An arginine on a strand of the target, a ferrous iron transporter FeoA-like domain-containing protein from Bacillota, marks the binding site: two acidic side chains of the starting antibody Fv pair with it. The site spreads across neighboring strands and loops to a helix bearing both leucines and charged residues.

Target sequence: MVELSKLKAGEKGKIVSVFLPEETAFRLRILGFSQGREITLLKRSFFSRTFLVATEDGRVGLRRKTAEKILLSAENGSVSGAE

Starting Fv: VH: QVQLQESGPGLVKPSETLSLTCTVSGGSISSSDDEWGWIRQPPGKGLEWIGSIFLNDFVDYNPSLKSRVTISVDTSKNQFSLKMNSMTAADTAVYYCAREEGVSAGGIYYFPHTEKFYWGQGTLVTVSS VL: QSALTQPPSVSGAPGQRVAISCTGSSAKPGARLYVHWYQQLPRTAPKLLIYGNTNRASGVPDRFSGSQSGTSASLVITGLQPEDEADYFCQSRDLRTGDTVFGTGTKVTVL

All structures and shifts in binding described here come from computation, not experiment. Residues are numbered sequentially along each chain, without an antibody numbering scheme. Each variant is made from, and compared with, the working design, meaning the best one so far.

At the outset, that arginine, target R59, forms salt bridges with heavy-chain E35 and D60. CDR-H2 covers the area around target L52, while CDR-H3 pairs with the backbone of target G61 and R63.

## Two leucine swaps and a longer acid

What comes of heavy-chain D57E/F111L with light-chain L95F?

The variant ranks far better and becomes the working design. In CDR-L3, F95 lies against target G58, whereas the leucine met target E56; a flat ring may suit the exposed backbone of a glycine. Heavy-chain E57 stays against target S45, heavy-chain L111 gives up a faint contact with target R59, and heavy-chain Y110 gains a hydrogen bond to target R27. The credit cannot be divided among the mutations.

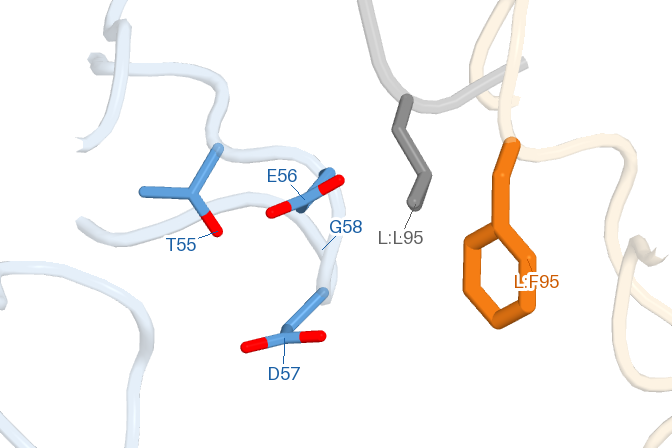
Light-chain L95F, with the old side chain gray, the new one orange and target T55, E56, D57 and G58 blue. Each close-up shows one of several predicted models, with close polar atoms joined by dashes; only those that persist from model to model count as bonds in the text.

## An aspartate in CDR-H3

How does heavy-chain E57S/G106T/Y109D fare?

It ranks far worse, and no reliable complex emerges. In the working design, heavy-chain Y109 rests on target G61 and R63, and the backbone of heavy-chain G106 hydrogen-bonds to target T66. Aspartate might seem a partner for the arginine, but it offers little packing surface, and threonine may restrict the loop.

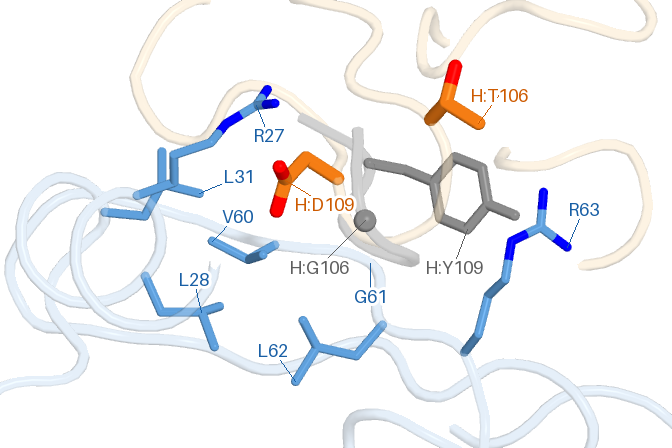
Heavy-chain G106T/Y109D near target R27, L31, G61 and R63.

## From a ring to a branch

What happens with heavy-chain Y109I and light-chain A31G?

The pair is predicted to diminish binding. Heavy-chain I109 keeps the backbone hydrogen bond to target G61 and the packing on target G61 and R63, while light-chain position 31 has no lasting contact either way. Heavy-chain D33 even gains a salt bridge to target R63, so the contacts do not explain the decline.

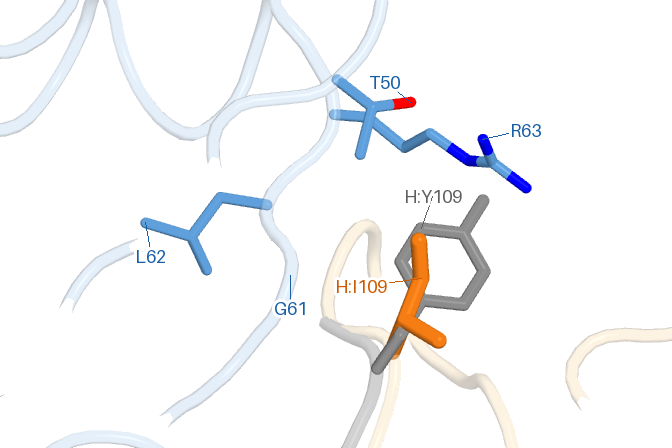
Heavy-chain Y109I beside target T50, G61, L62 and R63.

## Moving an aromatic in CDR-H2

Does heavy-chain E57Y/F58S with light-chain F95P help?

No, it is far inferior by the score, and its placement is uncertain. Heavy-chain F58 had covered target K43, R44, S45, T50 and L52, a patch serine is too small to span. Proline also removes the light-chain ring from target G58, so either loss could matter.

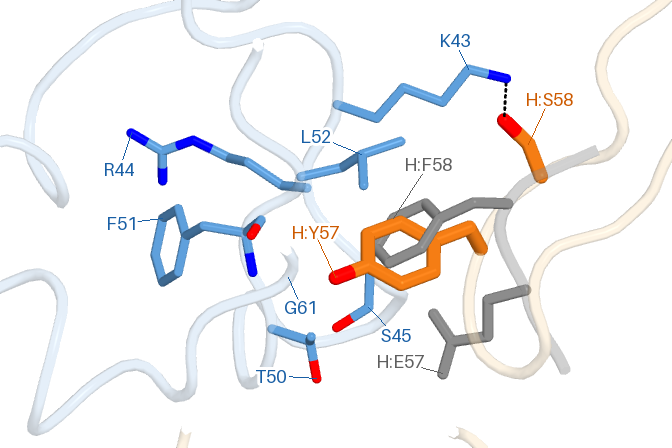
Heavy-chain E57Y/F58S with target K43, R44, S45, T50 and L52.

## Resizing residues in two loops

And heavy-chain E57Q/F58V/G106F?

This ranks far worse too, with no dependable binding geometry. Valine keeps heavy-chain position 58 hydrophobic but probably lacks the reach to cover both target K43 and L52. A bulky ring also replaces the CDR-H3 glycine that bonds to target T66.

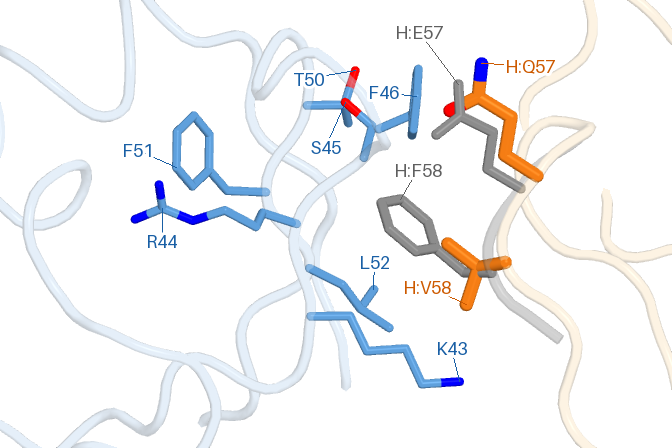
Heavy-chain E57Q/F58V, overlaid on the earlier design's pose, with target K43, S45, F46 and L52.

## Trading away two rings

What is the effect of heavy-chain F54L/Y110G plus light-chain G98S?

They are predicted to diminish binding greatly, and the Fv cannot be placed with confidence. Glycine removes the heavy-chain tyrosine that hydrogen-bonds to target R27 and lies against target R27 and L31. Heavy-chain F54 had contacted target L52, while light-chain G98 only grazed target R59. The missing rings are plausible causes, though neither is tested alone.

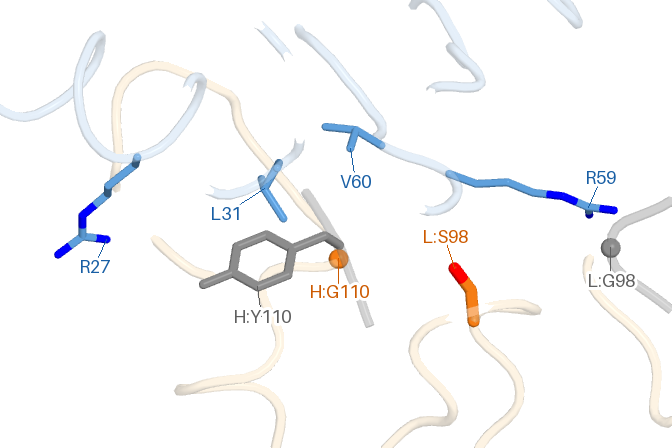
Heavy-chain Y110G and light-chain G98S near target R27, L31, R59 and V60.

## Polar residues and a tryptophan

Where does heavy-chain F58N/G107D/Y109W rank?

It ranks far worse, leaving no trustworthy model of the complex. Asparagine replaces the broad CDR-H2 ring with a small polar group. The other mutations alter both CDR-H3 residues that pair with the backbone of target G61 and R63, and their added bulk may disturb that alignment.

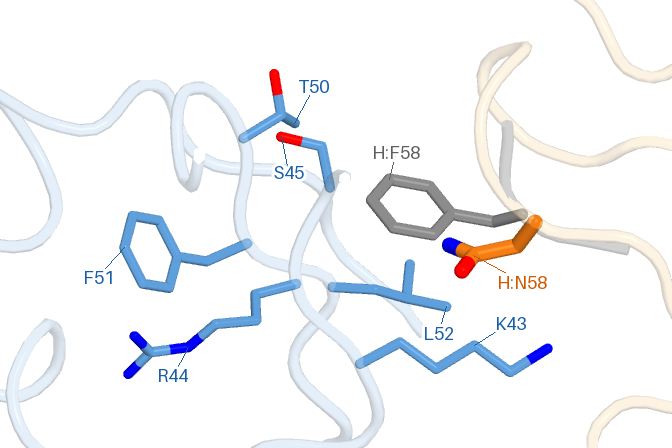
Heavy-chain F58N, superimposed on the earlier design's pose, with target K43, S45, T50 and L52.

## One proline in, one out

How about heavy-chain V59P/Y109L/P112V?

By the score it is far inferior, and how it would sit is unclear. Heavy-chain V59 had made a backbone hydrogen bond to target K43, in a stretch that proline could distort. Heavy-chain Y109 loses its ring beside target G61, and heavy-chain P112, though without a stable contact, may help shape CDR-H3.

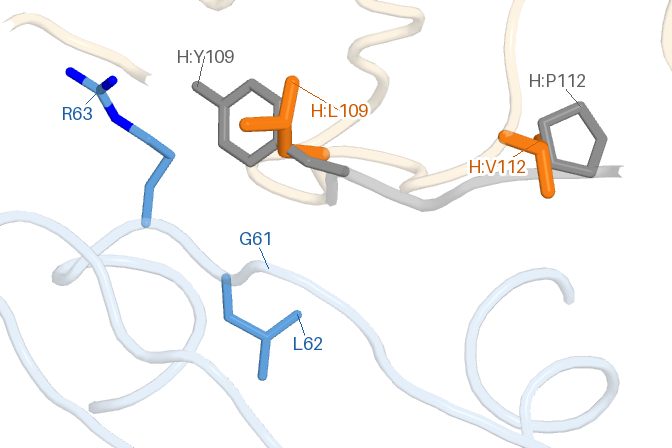
Heavy-chain Y109L/P112V beside target G61, L62 and R63.

## Relocating a ring in CDR-H3

What does heavy-chain A105F/Y109I do?

It ranks worse. Heavy-chain F105 reaches target E23, T24 and R27, where alanine had no steady contact, and heavy-chain I109 preserves the strand pairing. Elsewhere, heavy-chain D33 and L55 gain contacts, but heavy-chain V59 and D60 lose their hydrogen bond and salt bridge to target K43. Those losses may outweigh the gains.

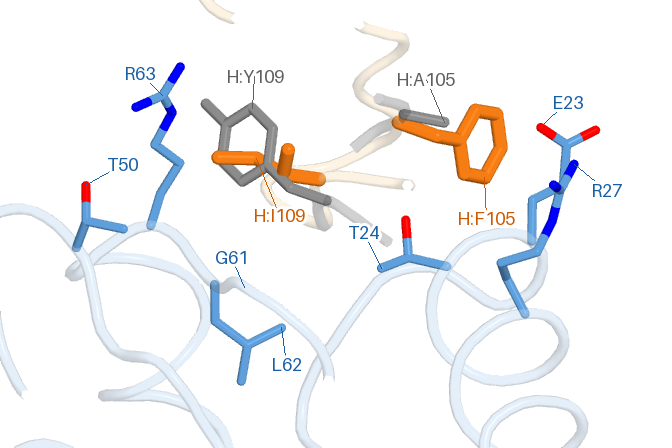
Heavy-chain A105F/Y109I with target E23, T24, R27, G61 and R63.

## A pair of tyrosines

Is heavy-chain F54Y/G106Y an improvement?

No, it is predicted to diminish binding sharply. Heavy-chain Y54 still meets target L52 and adds a hydrogen bond to target R59. Heavy-chain Y106 trades the backbone bond to target T66 for a hydrogen bond to target E23 and packing on target E23 and T24. These contacts hardly account for so large a drop, though the loop may depend on glycine's flexibility.

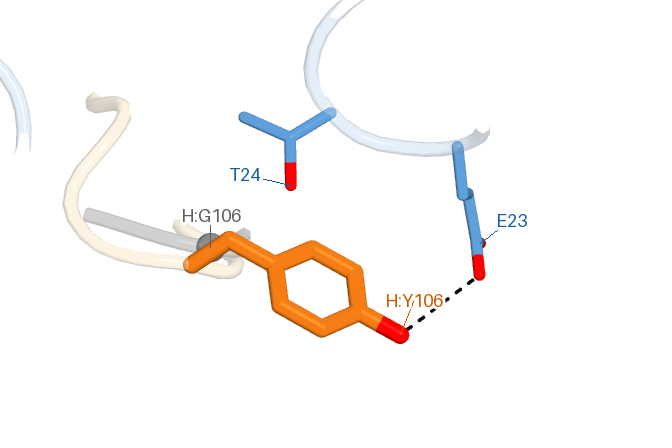
Heavy-chain G106Y next to target E23 and T24.

## Hydrophobic residues in both third loops

What if heavy-chain A105F/Y109I is joined by light-chain D99L?

This combination ranks better, and all three mutations enter the working design. Heavy-chain F105 lies against target E23 and R27, heavy-chain I109 keeps the strand contacts, and this time the bonds to target K43 survive. Since the heavy-chain pair alone ranks worse, light-chain D99L makes the difference here. That position has no persistent target contact before or after, so the effect is presumably indirect, perhaps through loop shape or charge.

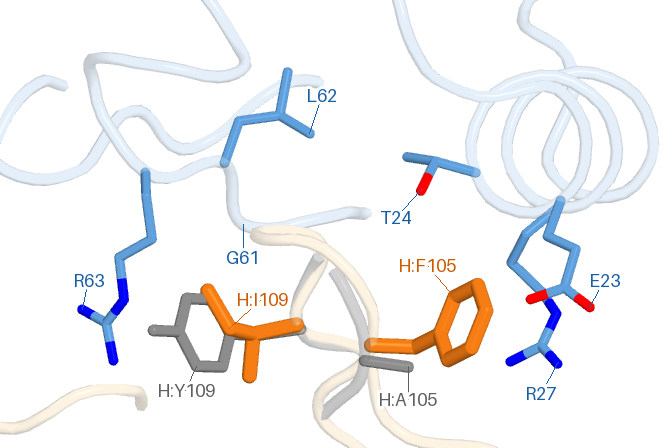
Heavy-chain A105F/Y109I alongside target E23, R27, G61, L62 and R63.

## A proline within CDR-H3

How does the design respond to heavy-chain F105Y/I108P?

It ranks far worse. Heavy-chain I108 had nestled between helix and strand, against target T24, R27, L28 and L62, whereas proline only skims the surface. The Fv shifts, heavy-chain Y105 meets target R27 and L31, and heavy-chain G106, G107 and I109 lose their backbone bonds to the target. Proline's constrained backbone is the likelier cause, although it is not isolated.

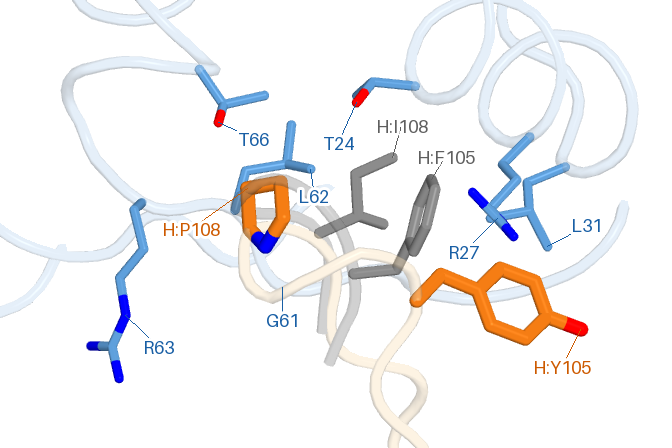
Heavy-chain F105Y/I108P among target T24, R27, L31, L62 and T66.

## Threonine and arginine in CDR-H3

What follows from heavy-chain G106T/Y110R?

The result is far inferior by the score. Heavy-chain R110 loses the tyrosine's hold on target R27 and L31 and merely brushes target R59; a positive charge probably sits poorly between two arginines. Heavy-chain T106 cedes the bond with target T66 to its neighbor G107, and heavy-chain I108 slips off target T24 and R27.

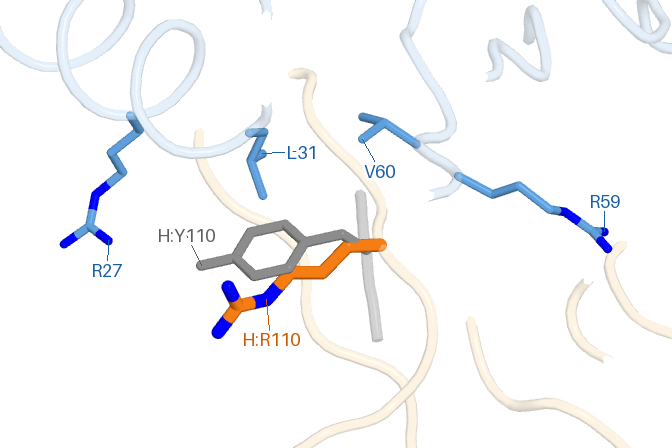
Heavy-chain Y110R with target R27, L31, R59 and V60.

## Shorter side chains and a proline

What does heavy-chain E35T/V103P/I108V bring?

It is predicted to diminish binding greatly. Threonine in CDR-H1 gives up the salt bridge to target R59. Heavy-chain V108 retains target L28 and L62 but no longer reaches target T24 and R27. Heavy-chain position 103 has no regular contact in either form, though proline could reshape the loop. Heavy-chain Y110 finds new hydrogen bonds, which apparently do not compensate.

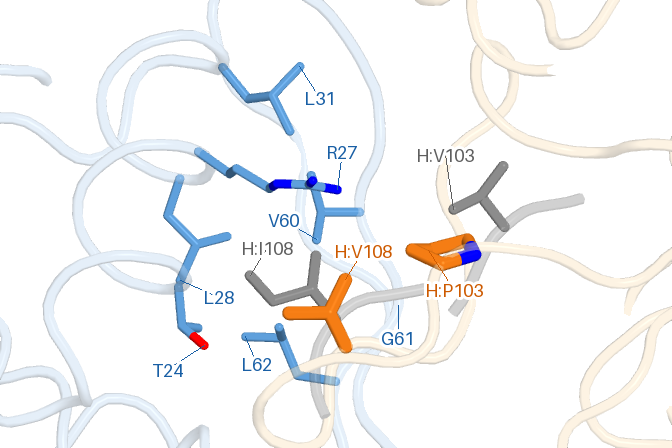
Heavy-chain V103P/I108V near target T24, R27, L28 and L62.

## Three neighbors at once

How does heavy-chain G106S/G107M/I108N compare?

It ranks far worse, and no convincing arrangement is found. Both glycines had bonded through their backbones, to target T66 and R63 respectively, and side chains may hinder that close approach. Polar asparagine also seems a poor partner for target L28 and L62.

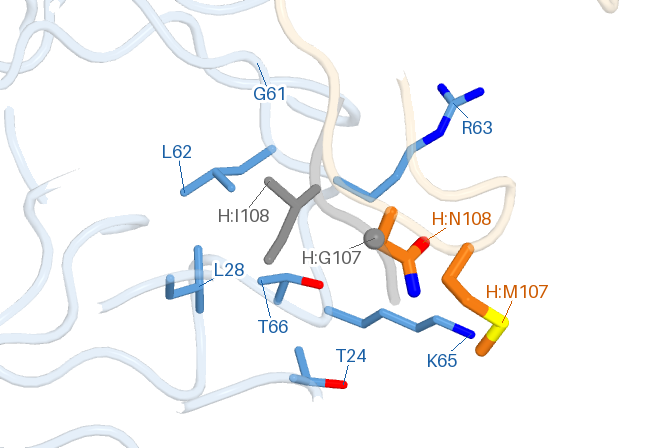
Heavy-chain G107M/I108N beside target T24, L28, L62, R63 and T66.

## Two phenylalanines and an isoleucine

What is predicted for heavy-chain F54Y/F58L/I108R?

The variant is far inferior by the score, with its position on the target unresolved. Arginine would bring a positive charge to the spot where isoleucine meets target L28, L62 and the like-charged R27. Both CDR-H2 rings over target L52 change as well, so the cause may be shared.

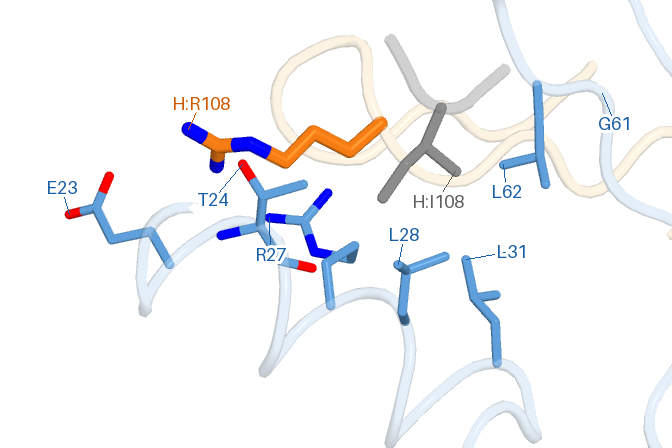
Heavy-chain I108R, placed on the earlier design's pose, with target T24, R27, L28 and L62.

## Histidine and leucine

Do heavy-chain I109H and light-chain R96L make a difference?

Yes, they are predicted to boost binding, and both join the working design. Light-chain R96 had only glancing contacts, including one with target R59, whereas leucine settles against target A54, T55 and E56. Closer packing and less charge repulsion may both help. Light-chain F95 gains contact with target D57 and a backbone hydrogen bond to target R59, and heavy-chain I108 reaches target V60. Heavy-chain H109 keeps the isoleucine's contacts, but its share of the gain is unknown.

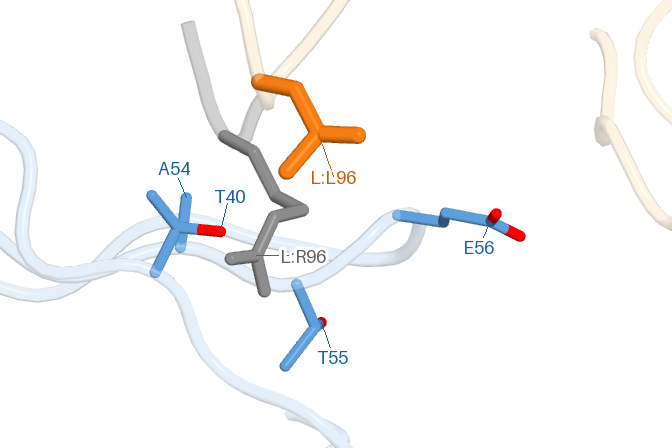
Light-chain R96L, with the old binder overlaid on the new pose, near target T40, A54, T55 and E56.

## A larger ring in CDR-H2

What about heavy-chain F58W with light-chain P29N?

The variant ranks worse and is not kept. Tryptophan still covers target K43, S45, T50 and L52 but loses target R44, hinting that the larger ring fits less neatly. Light-chain position 29 makes no sustained contact either way, though an indirect effect remains possible.

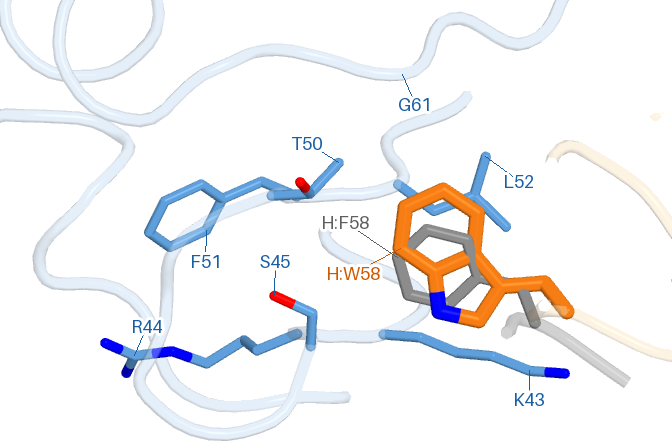
Heavy-chain F58W with target K43, R44, S45, T50 and L52.

## The resulting design

The best design overall carries heavy-chain D57E/A105F/Y109H/F111L and light-chain L95F/R96L/D99L. It ranks far better than the start, and its interface is predicted with confidence.

Its sequence: VH: QVQLQESGPGLVKPSETLSLTCTVSGGSISSSDDEWGWIRQPPGKGLEWIGSIFLNEFVDYNPSLKSRVTISVDTSKNQFSLKMNSMTAADTAVYYCAREEGVSFGGIHYLPHTEKFYWGQGTLVTVSS VL: QSALTQPPSVSGAPGQRVAISCTGSSAKPGARLYVHWYQQLPRTAPKLLIYGNTNRASGVPDRFSGSQSGTSASLVITGLQPEDEADYFCQSRDFLTGLTVFGTGTKVTVL

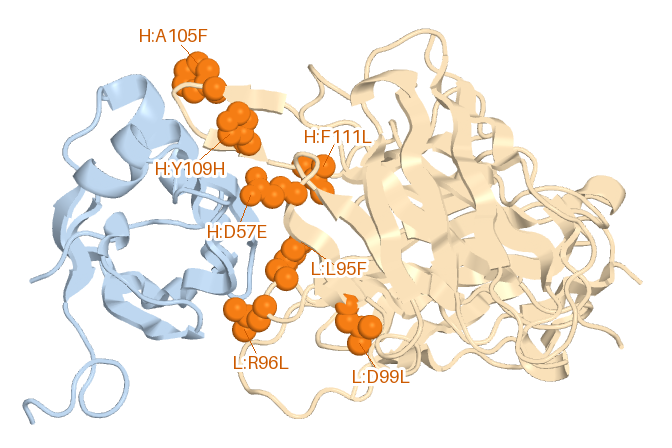
The whole final complex, with the target pale blue, the binder pale orange and side chains that differ from the start as orange spheres.

So what does this target want from a binder? Because the mutations come in groups, preferences at single positions are inferences. In CDR-H3, the predictions favor glycines at 106 and 107 for backbone bonding, isoleucine at 108 against target L28 and L62, and tyrosine at 110 against target R27 and L31. Heavy-chain F105 adds a ring on that helix. Heavy-chain position 109 pairs with target G61 as tyrosine, isoleucine or histidine.

In CDR-H2, they favor phenylalanines at 54 and 58 over target L52, with heavy-chain V59 bonding to target K43 and acidic heavy-chain D60 bridging target K43 and R59. In CDR-L3, they favor hydrophobic residues: F95 and L96 along the target stretch from A54 to R59, and L99 in an apparently indirect role.

The predictions argue against prolines at heavy-chain 59 or 108, side chains on the two glycines, resizing heavy-chain F58, replacing heavy-chain Y110, and making heavy-chain I108 shorter or polar. New contacts seem to count for little when they cost the existing backbone hydrogen bonds.